Researcher: The target is an acylphosphatase from Niabella.

Target sequence: MITTQITIKGSTIRHMLQKSLQQKAEELEITGTMKVDKDHSITLVATGNKDDLERYIAWCAAAATEHGVAVTETRNLGFKAFYNFSLT

Starting binder: SAIDALLLRRKNSLGPYIKGQGPGRRVLHLEADHERDKKGAYVVRVTLRYLNNGVVKEVIKTGQEKELEAFLKKANAVFDETLAVVKAN

Here is the predicted structure of the unmutated complex.
């Protein structure tokens, strides 16, 4: 199990993208949290096994591009246990 | 680590409550982390947000111990206290 921070930036981040990010995380057994920051970027903190998390990150990049935004950063963090995937 | 493994194992006791299938409050967010403080003690923090009659409530419970075996027992107790909040409806 590893924990990764995923940052998505763009001028307009739609509510449907946020729901899709949560639903896909739950499908892949990824736990964590999502926060929309003041500059309208999305910061995800996601925990899962390495293979599922790699699939999730790739999916996030594709979904973001589909909504006209981009994954701008992924960064490994120290382990953090989450028990669901929540929107903050 | 032994602490990471313990925190992951707690998922098994939470399943119905996280999925909304058990009796209790609706869990919006539950997480746990751990660190060493400046004196080298082990510290656990468990954060719960839940929905209570349409209102979001937040509870943060912590524990610390200097010795690992005592800390593992403390961390389990902190989780049990947190779970009791979920079950209290």
């Amino acid at each position: 199990m590893i924990t990764t921070q995923i940052t998505i930036k763009g001028s307009t981040i739609r509510h449907m993208l946020q729901k899709s990010l949560q639903q896909k995380a739950e499908e892949l057994e990824i736990t964590g949290t999502m926060k929309v920051d003041k500059d309208h970027s999305i910061t995800l903190v996601a925990t899962g096994n390495k293979d599922d998390l790699e699939r999730y990150i790739a999916w996030c990049a594709a979904a973001a591009t589909e909504h006209g935004v981009a994954v701008t950063e992924t960064r490994n963090l120290g382990f953090k246990a989450f028990y669901n995937f929540s929107l903050t | 680590s032994a602490i990471d493994a313990l925190l992951l194992r707690r998922k098994n006791s939470l399943g119905p409550y996280i999925k909304g299938q058990g009796p209790g409050r609706r869990v919006l967010h539950l997480e746990a982390d751990h660190e060493r403080d400046k004196k080298g003690a082990y510290v656990v923090r468990v954060t719960l947000r839940y929905l209570n009659n349409g209102v979001v409530k937040e509870v943060i419970k912590t524990g610390q111990e200097k010795e690992l075996e005592a800390f593992l027992k403390k961390a389990n107790a902190v989780f049990d206290e947190t779970l009791a909040v979920v079950k209290a409806n």

Modeller: Every structure and outcome here comes from computational prediction, with no binding measurements behind it.

Researcher: What does tyrosine in place of Leu8 do, in the binder's first helix?

Modeller: Predicted binding is about the same, so the starting sequence remains the working design. Leu8 rests against the target's Met1 and Phe79, whereas tyrosine keeps only Met1. The site seems to accept an aromatic ring without gaining from it.

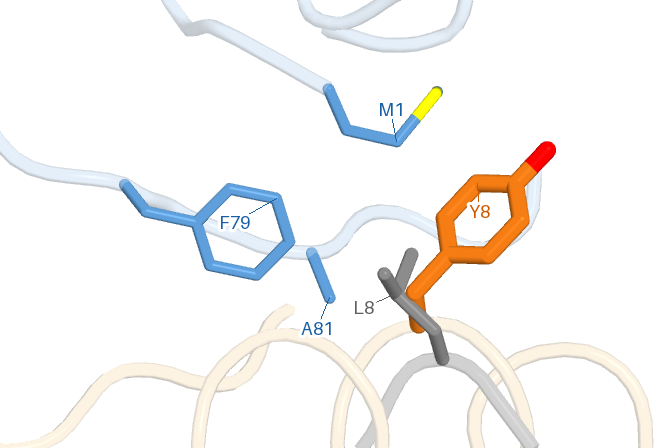
Tyrosine (orange) in place of Leu8 (gray), with the target's Met1, Phe79 and Ala81 in blue. Dashes in these pictures mark polar contacts in a single prediction; the description keeps to bonds found in a majority of the models.

Researcher: And serine in place of the binder's own Phe79, in its second helix?

Modeller: That is predicted to impair binding, and phenylalanine stays. Its ring lies against the target's Tyr83, while serine makes no lasting contact. Binder residues Leu7, Ile18 and Ala32 also lose their contacts with Tyr83, despite gains elsewhere that include a backbone hydrogen bond from binder Gly15. The phenylalanine probably helps form a hydrophobic seat for that tyrosine.

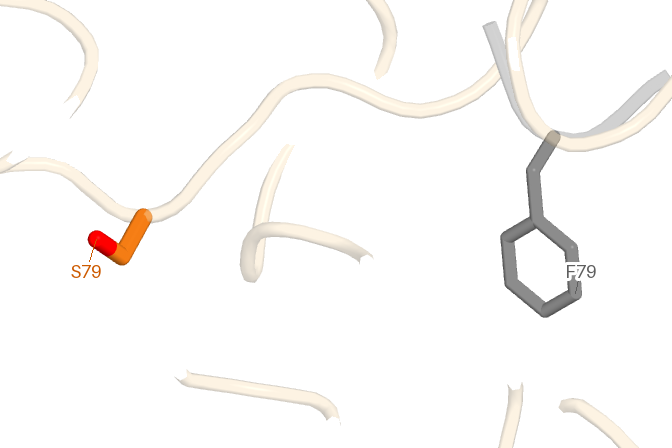
Serine in place of binder Phe79, with the old binder superimposed on the new pose.

Researcher: What about phenylalanine in place of Leu28, on the first strand?

Modeller: The variant is predicted to bind far more weakly and is set aside. Leu28 makes a backbone hydrogen bond to the target's Asn84, but with phenylalanine the binder cannot be placed reliably. The ring may be a poor fit for the space leucine occupies.

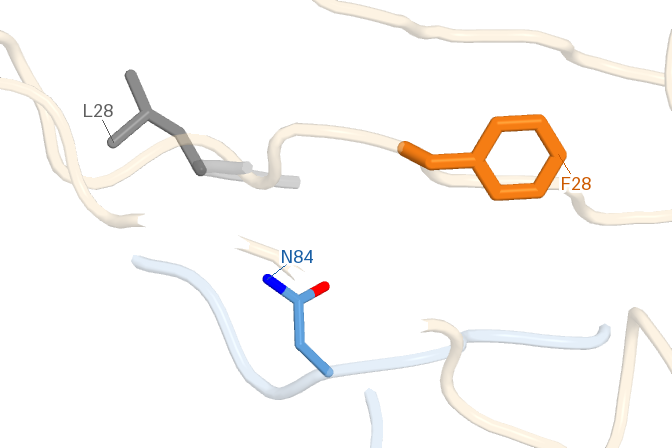
Phenylalanine in place of Leu28 near target Asn84, with the variant overlaid on the earlier pose.

Researcher: How does threonine in place of Lys11 fare, in the first helix?

Modeller: It is predicted to bind far more tightly and becomes the working design. Lys11 leans on the target's Tyr83, whereas threonine sits against Ala81. Binder His29 switches its hydrogen bond from target Ser86 to Asn84, and binder Arg49 picks up Ser86, while the binder's Leu7 and Ile18 let go of Tyr83. A short, uncharged side chain may let the helix settle more comfortably against this target loop.

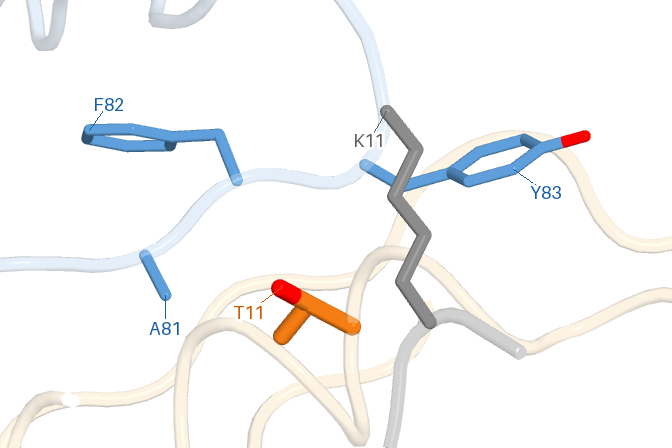
Threonine in place of Lys11 beside target Ala81, Phe82 and Tyr83, with the old binder superimposed on the new pose.

Researcher: What happens with proline in place of Asp4, earlier in that helix?

Modeller: Predicted binding is much weaker, so aspartate stays. Both residues touch the target's Phe79, but farther away, binder Leu28 and His29 lose their hydrogen bonds to target Asn84, and His29 bonds to Ser86 again. Proline restricts the backbone and removes a negative charge that suits the start of a helix, either of which might shift the binder.

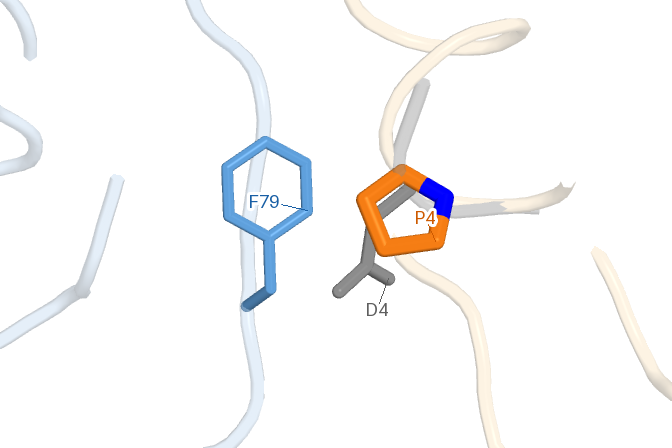
Proline in place of Asp4, next to target Phe79.

Researcher: And tyrosine in place of Thr11?

Modeller: This is predicted to impair binding severely, and threonine is retained. Where Thr11 meets the target's Ala81, the tyrosine variant yields no trustworthy arrangement of the complex. Taken with the lysine comparison, that suggests this position has room mainly for a compact side chain.

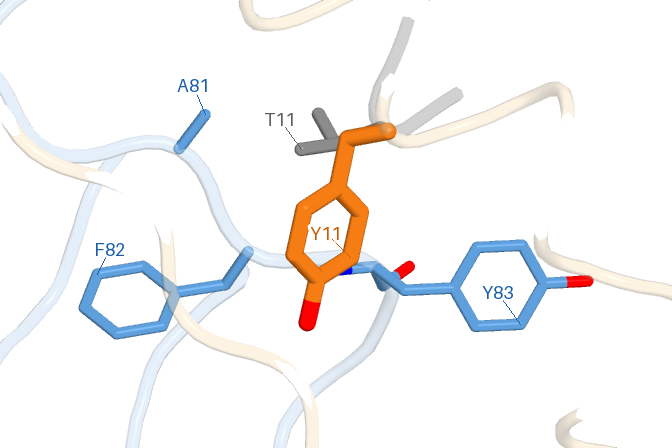
Tyrosine in place of Thr11, with target Ala81, Phe82 and Tyr83.

Researcher: On the second strand, what does isoleucine in place of Arg49 do?

Modeller: The binder is predicted to bind far more weakly, so Arg49 remains. Arginine hydrogen-bonds to the target's Ser86, which a hydrocarbon side chain cannot do. Losing that long, polar reach is a plausible cause, though the variant's placement is too uncertain to read contacts from.

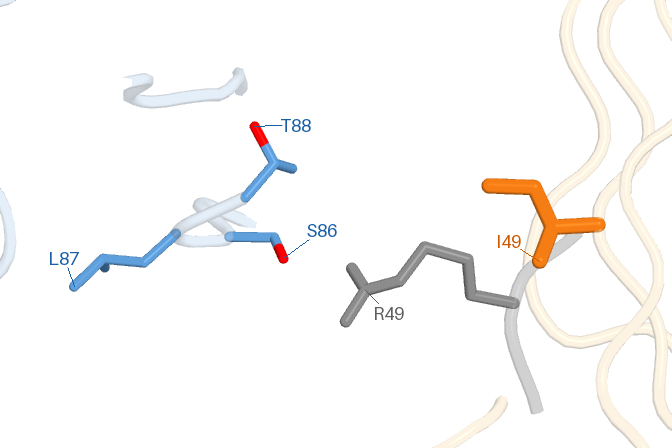
Isoleucine in place of Arg49 near target Ser86, Leu87 and Thr88, with the variant overlaid on the earlier pose.

Researcher: What about valine in place of Ile60, on the third strand?

Modeller: Predicted binding is essentially unchanged, and the working design keeps isoleucine. Neither residue has a persistent contact with the target. Both are hydrophobic and branched next to the backbone, so they probably support the strand similarly.

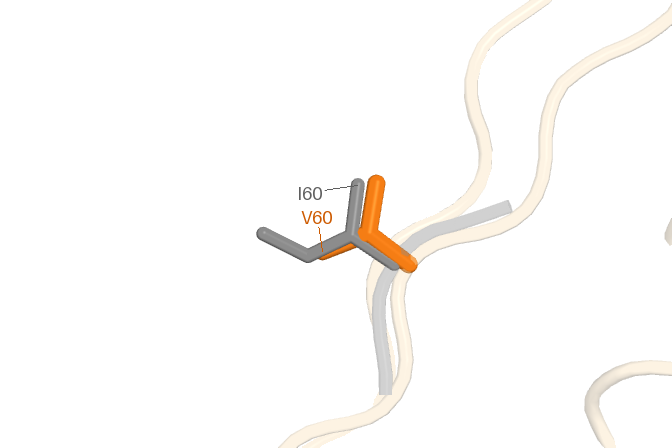
Valine in place of Ile60 in the binder.

Researcher: This step puts isoleucine in place of Leu28. What follows?

Modeller: It is predicted to impair binding and is not kept. Leucine's backbone hydrogen bond to target Asn84 gives way to a glancing contact, and binder His29 replaces Arg49 as the hydrogen-bond partner of target Ser86. Since leucine and isoleucine are the same size, shape appears to matter here.

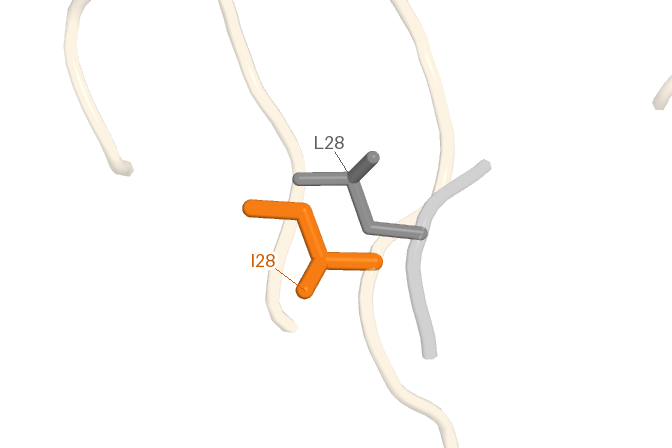
Isoleucine in place of Leu28 in the binder.

Researcher: And proline in place of Leu30, farther along the first strand?

Modeller: That variant is predicted to bind more weakly, so leucine stays. Leu30 pairs its backbone with that of the target's Tyr83. Proline touches Tyr83 but loses this hydrogen bond, and binder Leu28 and His29 lose theirs to target Asn84. Proline has no amide hydrogen and fits strands poorly, which likely outweighs the new contacts that binder Thr11 and Ile18 make with Tyr83.

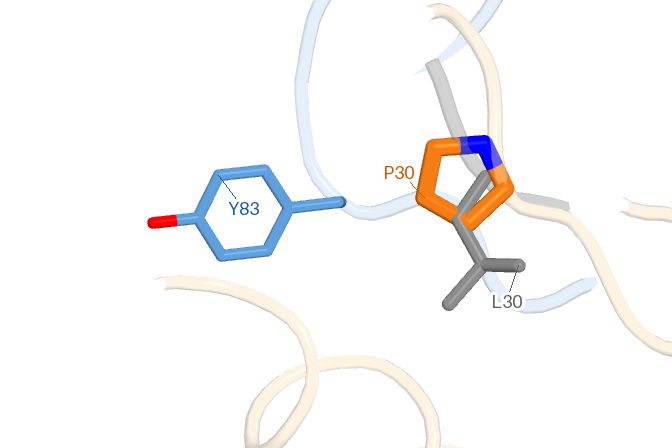
Proline in place of Leu30, beside target Tyr83.

Researcher: How about tyrosine in place of Leu28?

Modeller: Binding is predicted to be much weaker, and Leu28 is retained. No dependable complex emerges, so the fate of the backbone bond to target Asn84 is unknown. With both aromatic rings and isoleucine falling short, leucine's particular shape may be what holds this part of the strand in position.

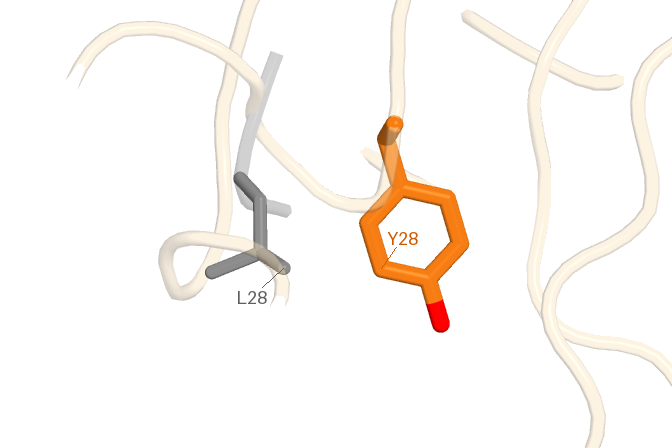
Tyrosine in place of Leu28, with the variant overlaid on the earlier pose.

Researcher: Back in the first helix, what does isoleucine in place of Leu8 do?

Modeller: It is predicted to impair binding, so the working design is unchanged. Isoleucine still reaches the target's Met1 and Phe79, yet binder Leu28 and His29 lose their hydrogen bonds to target Asn84. The local contacts do not explain this. Branching next to the backbone, which leucine and the tolerated tyrosine both lack, may suit the helix less well.

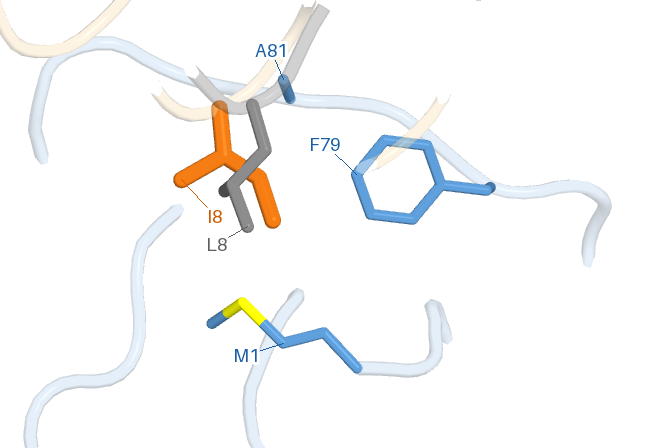
Isoleucine in place of Leu8, with target Met1, Phe79 and Ala81.

Researcher: What of tryptophan in place of Ala32, on the first strand?

Modeller: The variant is predicted to bind far more weakly and is dropped. The backbone pairing with target Ala81 survives, and tryptophan also presses against that residue. However, binder Leu8 loses target Phe79, and binder His29 trades its hydrogen bond to Asn84 for one to Ser86. The bulky ring may nudge the surrounding interface out of position.

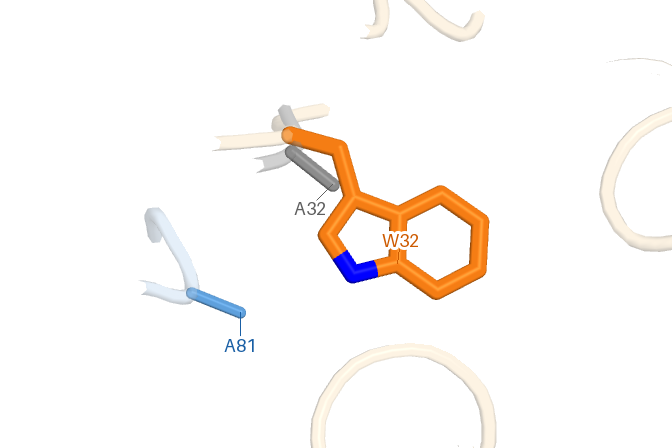
Tryptophan in place of Ala32, next to target Ala81.

Researcher: And tyrosine in place of Ala32?

Modeller: This too is predicted to impair binding greatly, so alanine stays. The backbone bond to target Ala81 again holds, but binder Glu31 no longer nestles against target Lys80, and binder Arg49 loses its bond to target Ser86. Both large rings disturb contacts elsewhere, suggesting that position 32 needs to stay small.

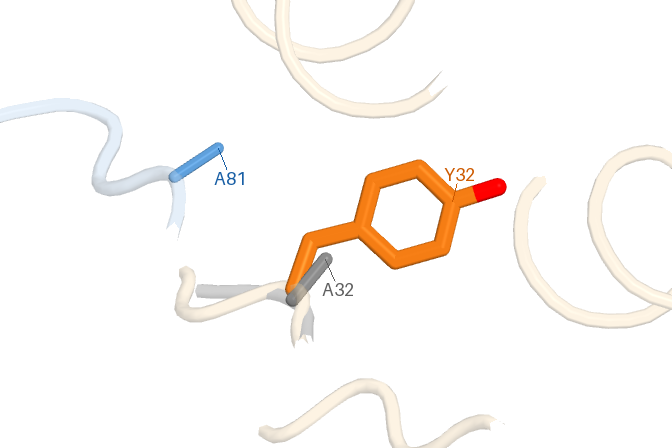
Tyrosine in place of Ala32, next to target Ala81.

Researcher: What does alanine in place of Glu65 do, on the third strand?

Modeller: Predicted binding is weaker, and glutamate is kept. Neither residue steadily engages the target, so direct contacts offer no explanation. Elsewhere, binder Arg49 gives up its hydrogen bond with target Ser86 to His29, which hints at an indirect effect through the binder's fold.

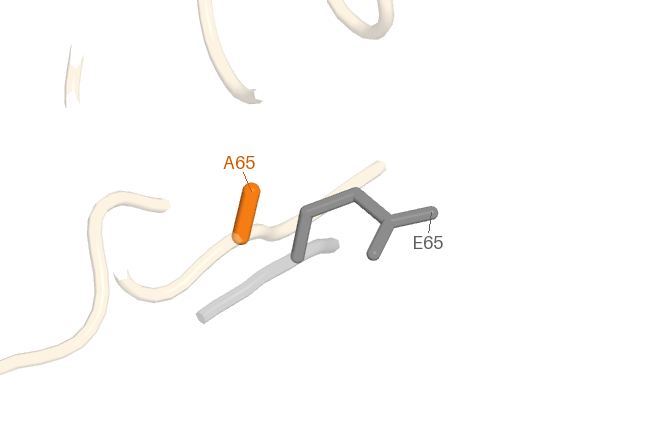
Alanine in place of Glu65 in the binder.

Researcher: How does serine in place of Pro16 fare, in the first helix?

Modeller: It is predicted to improve binding greatly, and the mutation joins Thr11 in the working design. Pro16 has no stable target contact, and serine only grazes the target's Tyr83. Binder Thr11, however, now also reaches target Phe82 and Tyr83, and binder Val27 takes over from Leu28 in making a backbone hydrogen bond to target Asn84. Binder Leu8 and Leu14 release target Phe79 and Tyr83, respectively. Removing proline's constraint may let the helix adjust to the target loop.

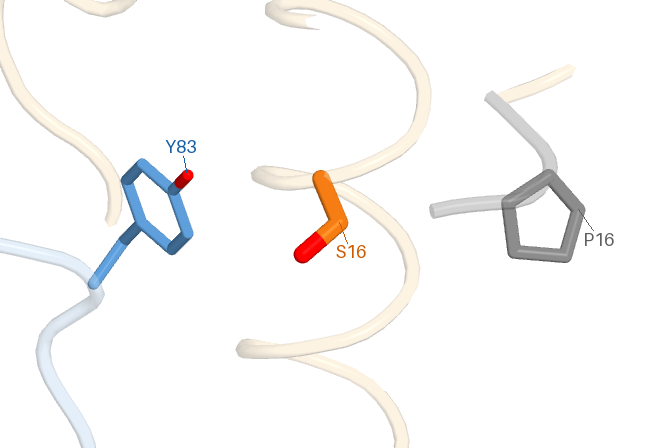
Serine in place of Pro16 near target Tyr83, with the old binder superimposed on the new pose.

Researcher: What about lysine in place of Leu30?

Modeller: That variant is predicted to bind much more weakly, so leucine remains. Leu30 both pairs with the backbone of target Tyr83 and lies against that residue, whereas lysine leaves the binder without a reliable placement. A charge is probably costly in this hydrophobic spot.

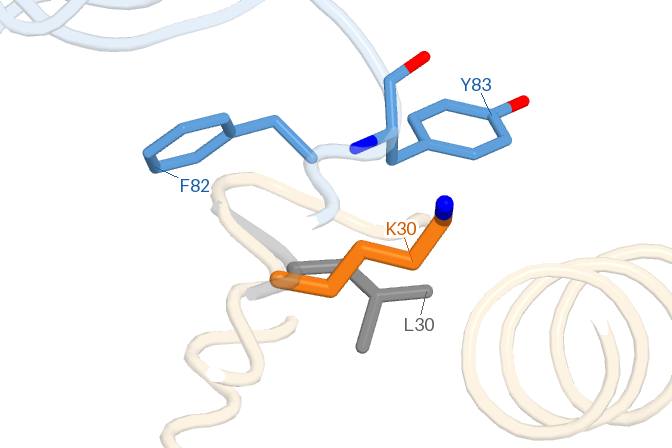
Lysine in place of Leu30, with target Phe82 and Tyr83.

Researcher: And tryptophan in place of Leu30?

Modeller: It is predicted to impair binding and is not adopted. Tryptophan preserves both the backbone bond and the packing with target Tyr83, and binder Gly15 gains a backbone hydrogen bond to that tyrosine. But binder Glu31 loses its salt bridge to target Lys80. The hydrophobic character seems acceptable, while the extra bulk may displace the neighboring residue.

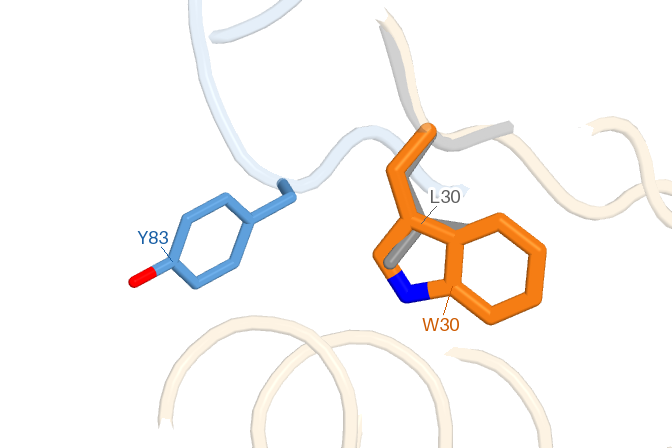
Tryptophan in place of Leu30, beside target Tyr83.

Researcher: Which design comes out best overall?

Modeller: The one with threonine in place of Lys11 and serine in place of Pro16. It is predicted to bind far more tightly than the starting binder, with a confidently modelled interface.

Final binder: SAIDALLLRRTNSLGSYIKGQGPGRRVLHLEADHERDKKGAYVVRVTLRYLNNGVVKEVIKTGQEKELEAFLKKANAVFDETLAVVKAN

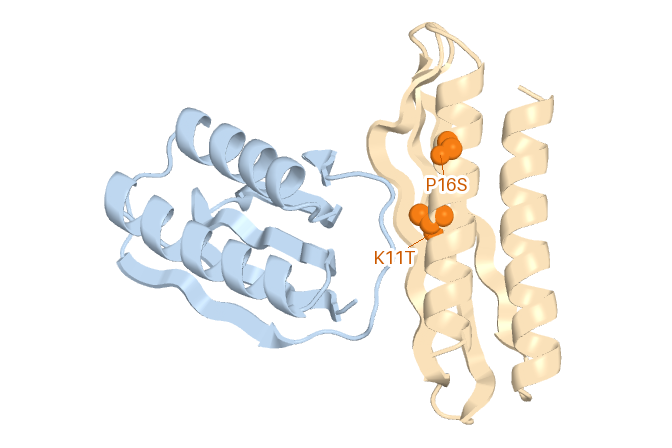
The whole final complex, with the target in pale blue, the binder in pale orange and the side chains that differ from the start as orange spheres.

Researcher: So what does this target want from a binder?

Modeller: The predictions favor a strand running along the target's Lys80 to Ser86. Binder Leu30 and Ala32 pair with the backbones of target Tyr83 and Ala81, and binder Val27 makes a backbone hydrogen bond to target Asn84. Binder His29 rests on target Phe82 and hydrogen-bonds to Ser86, while the binder's acidic Glu31 and Asp33 form salt bridges with target Lys80. Binder Arg45 brings a like charge near that lysine, though no step tests its effect. From the first helix, Asp4 and Leu8 touch the target's Phe79 and Met1.

For binder side chains, the predictions favor compact threonine at 11, serine over proline at 16, leucine at 28, a medium-sized hydrophobic residue at 30 and a small one at 32. They also favor keeping the binder's Arg49, Glu65 and Phe79, although none steadily contacts the target in the final model. They argue against proline at 4 or 30, isoleucine at 8 or 28, aromatic rings at 11, 28 or 32, and lysine or tryptophan at 30.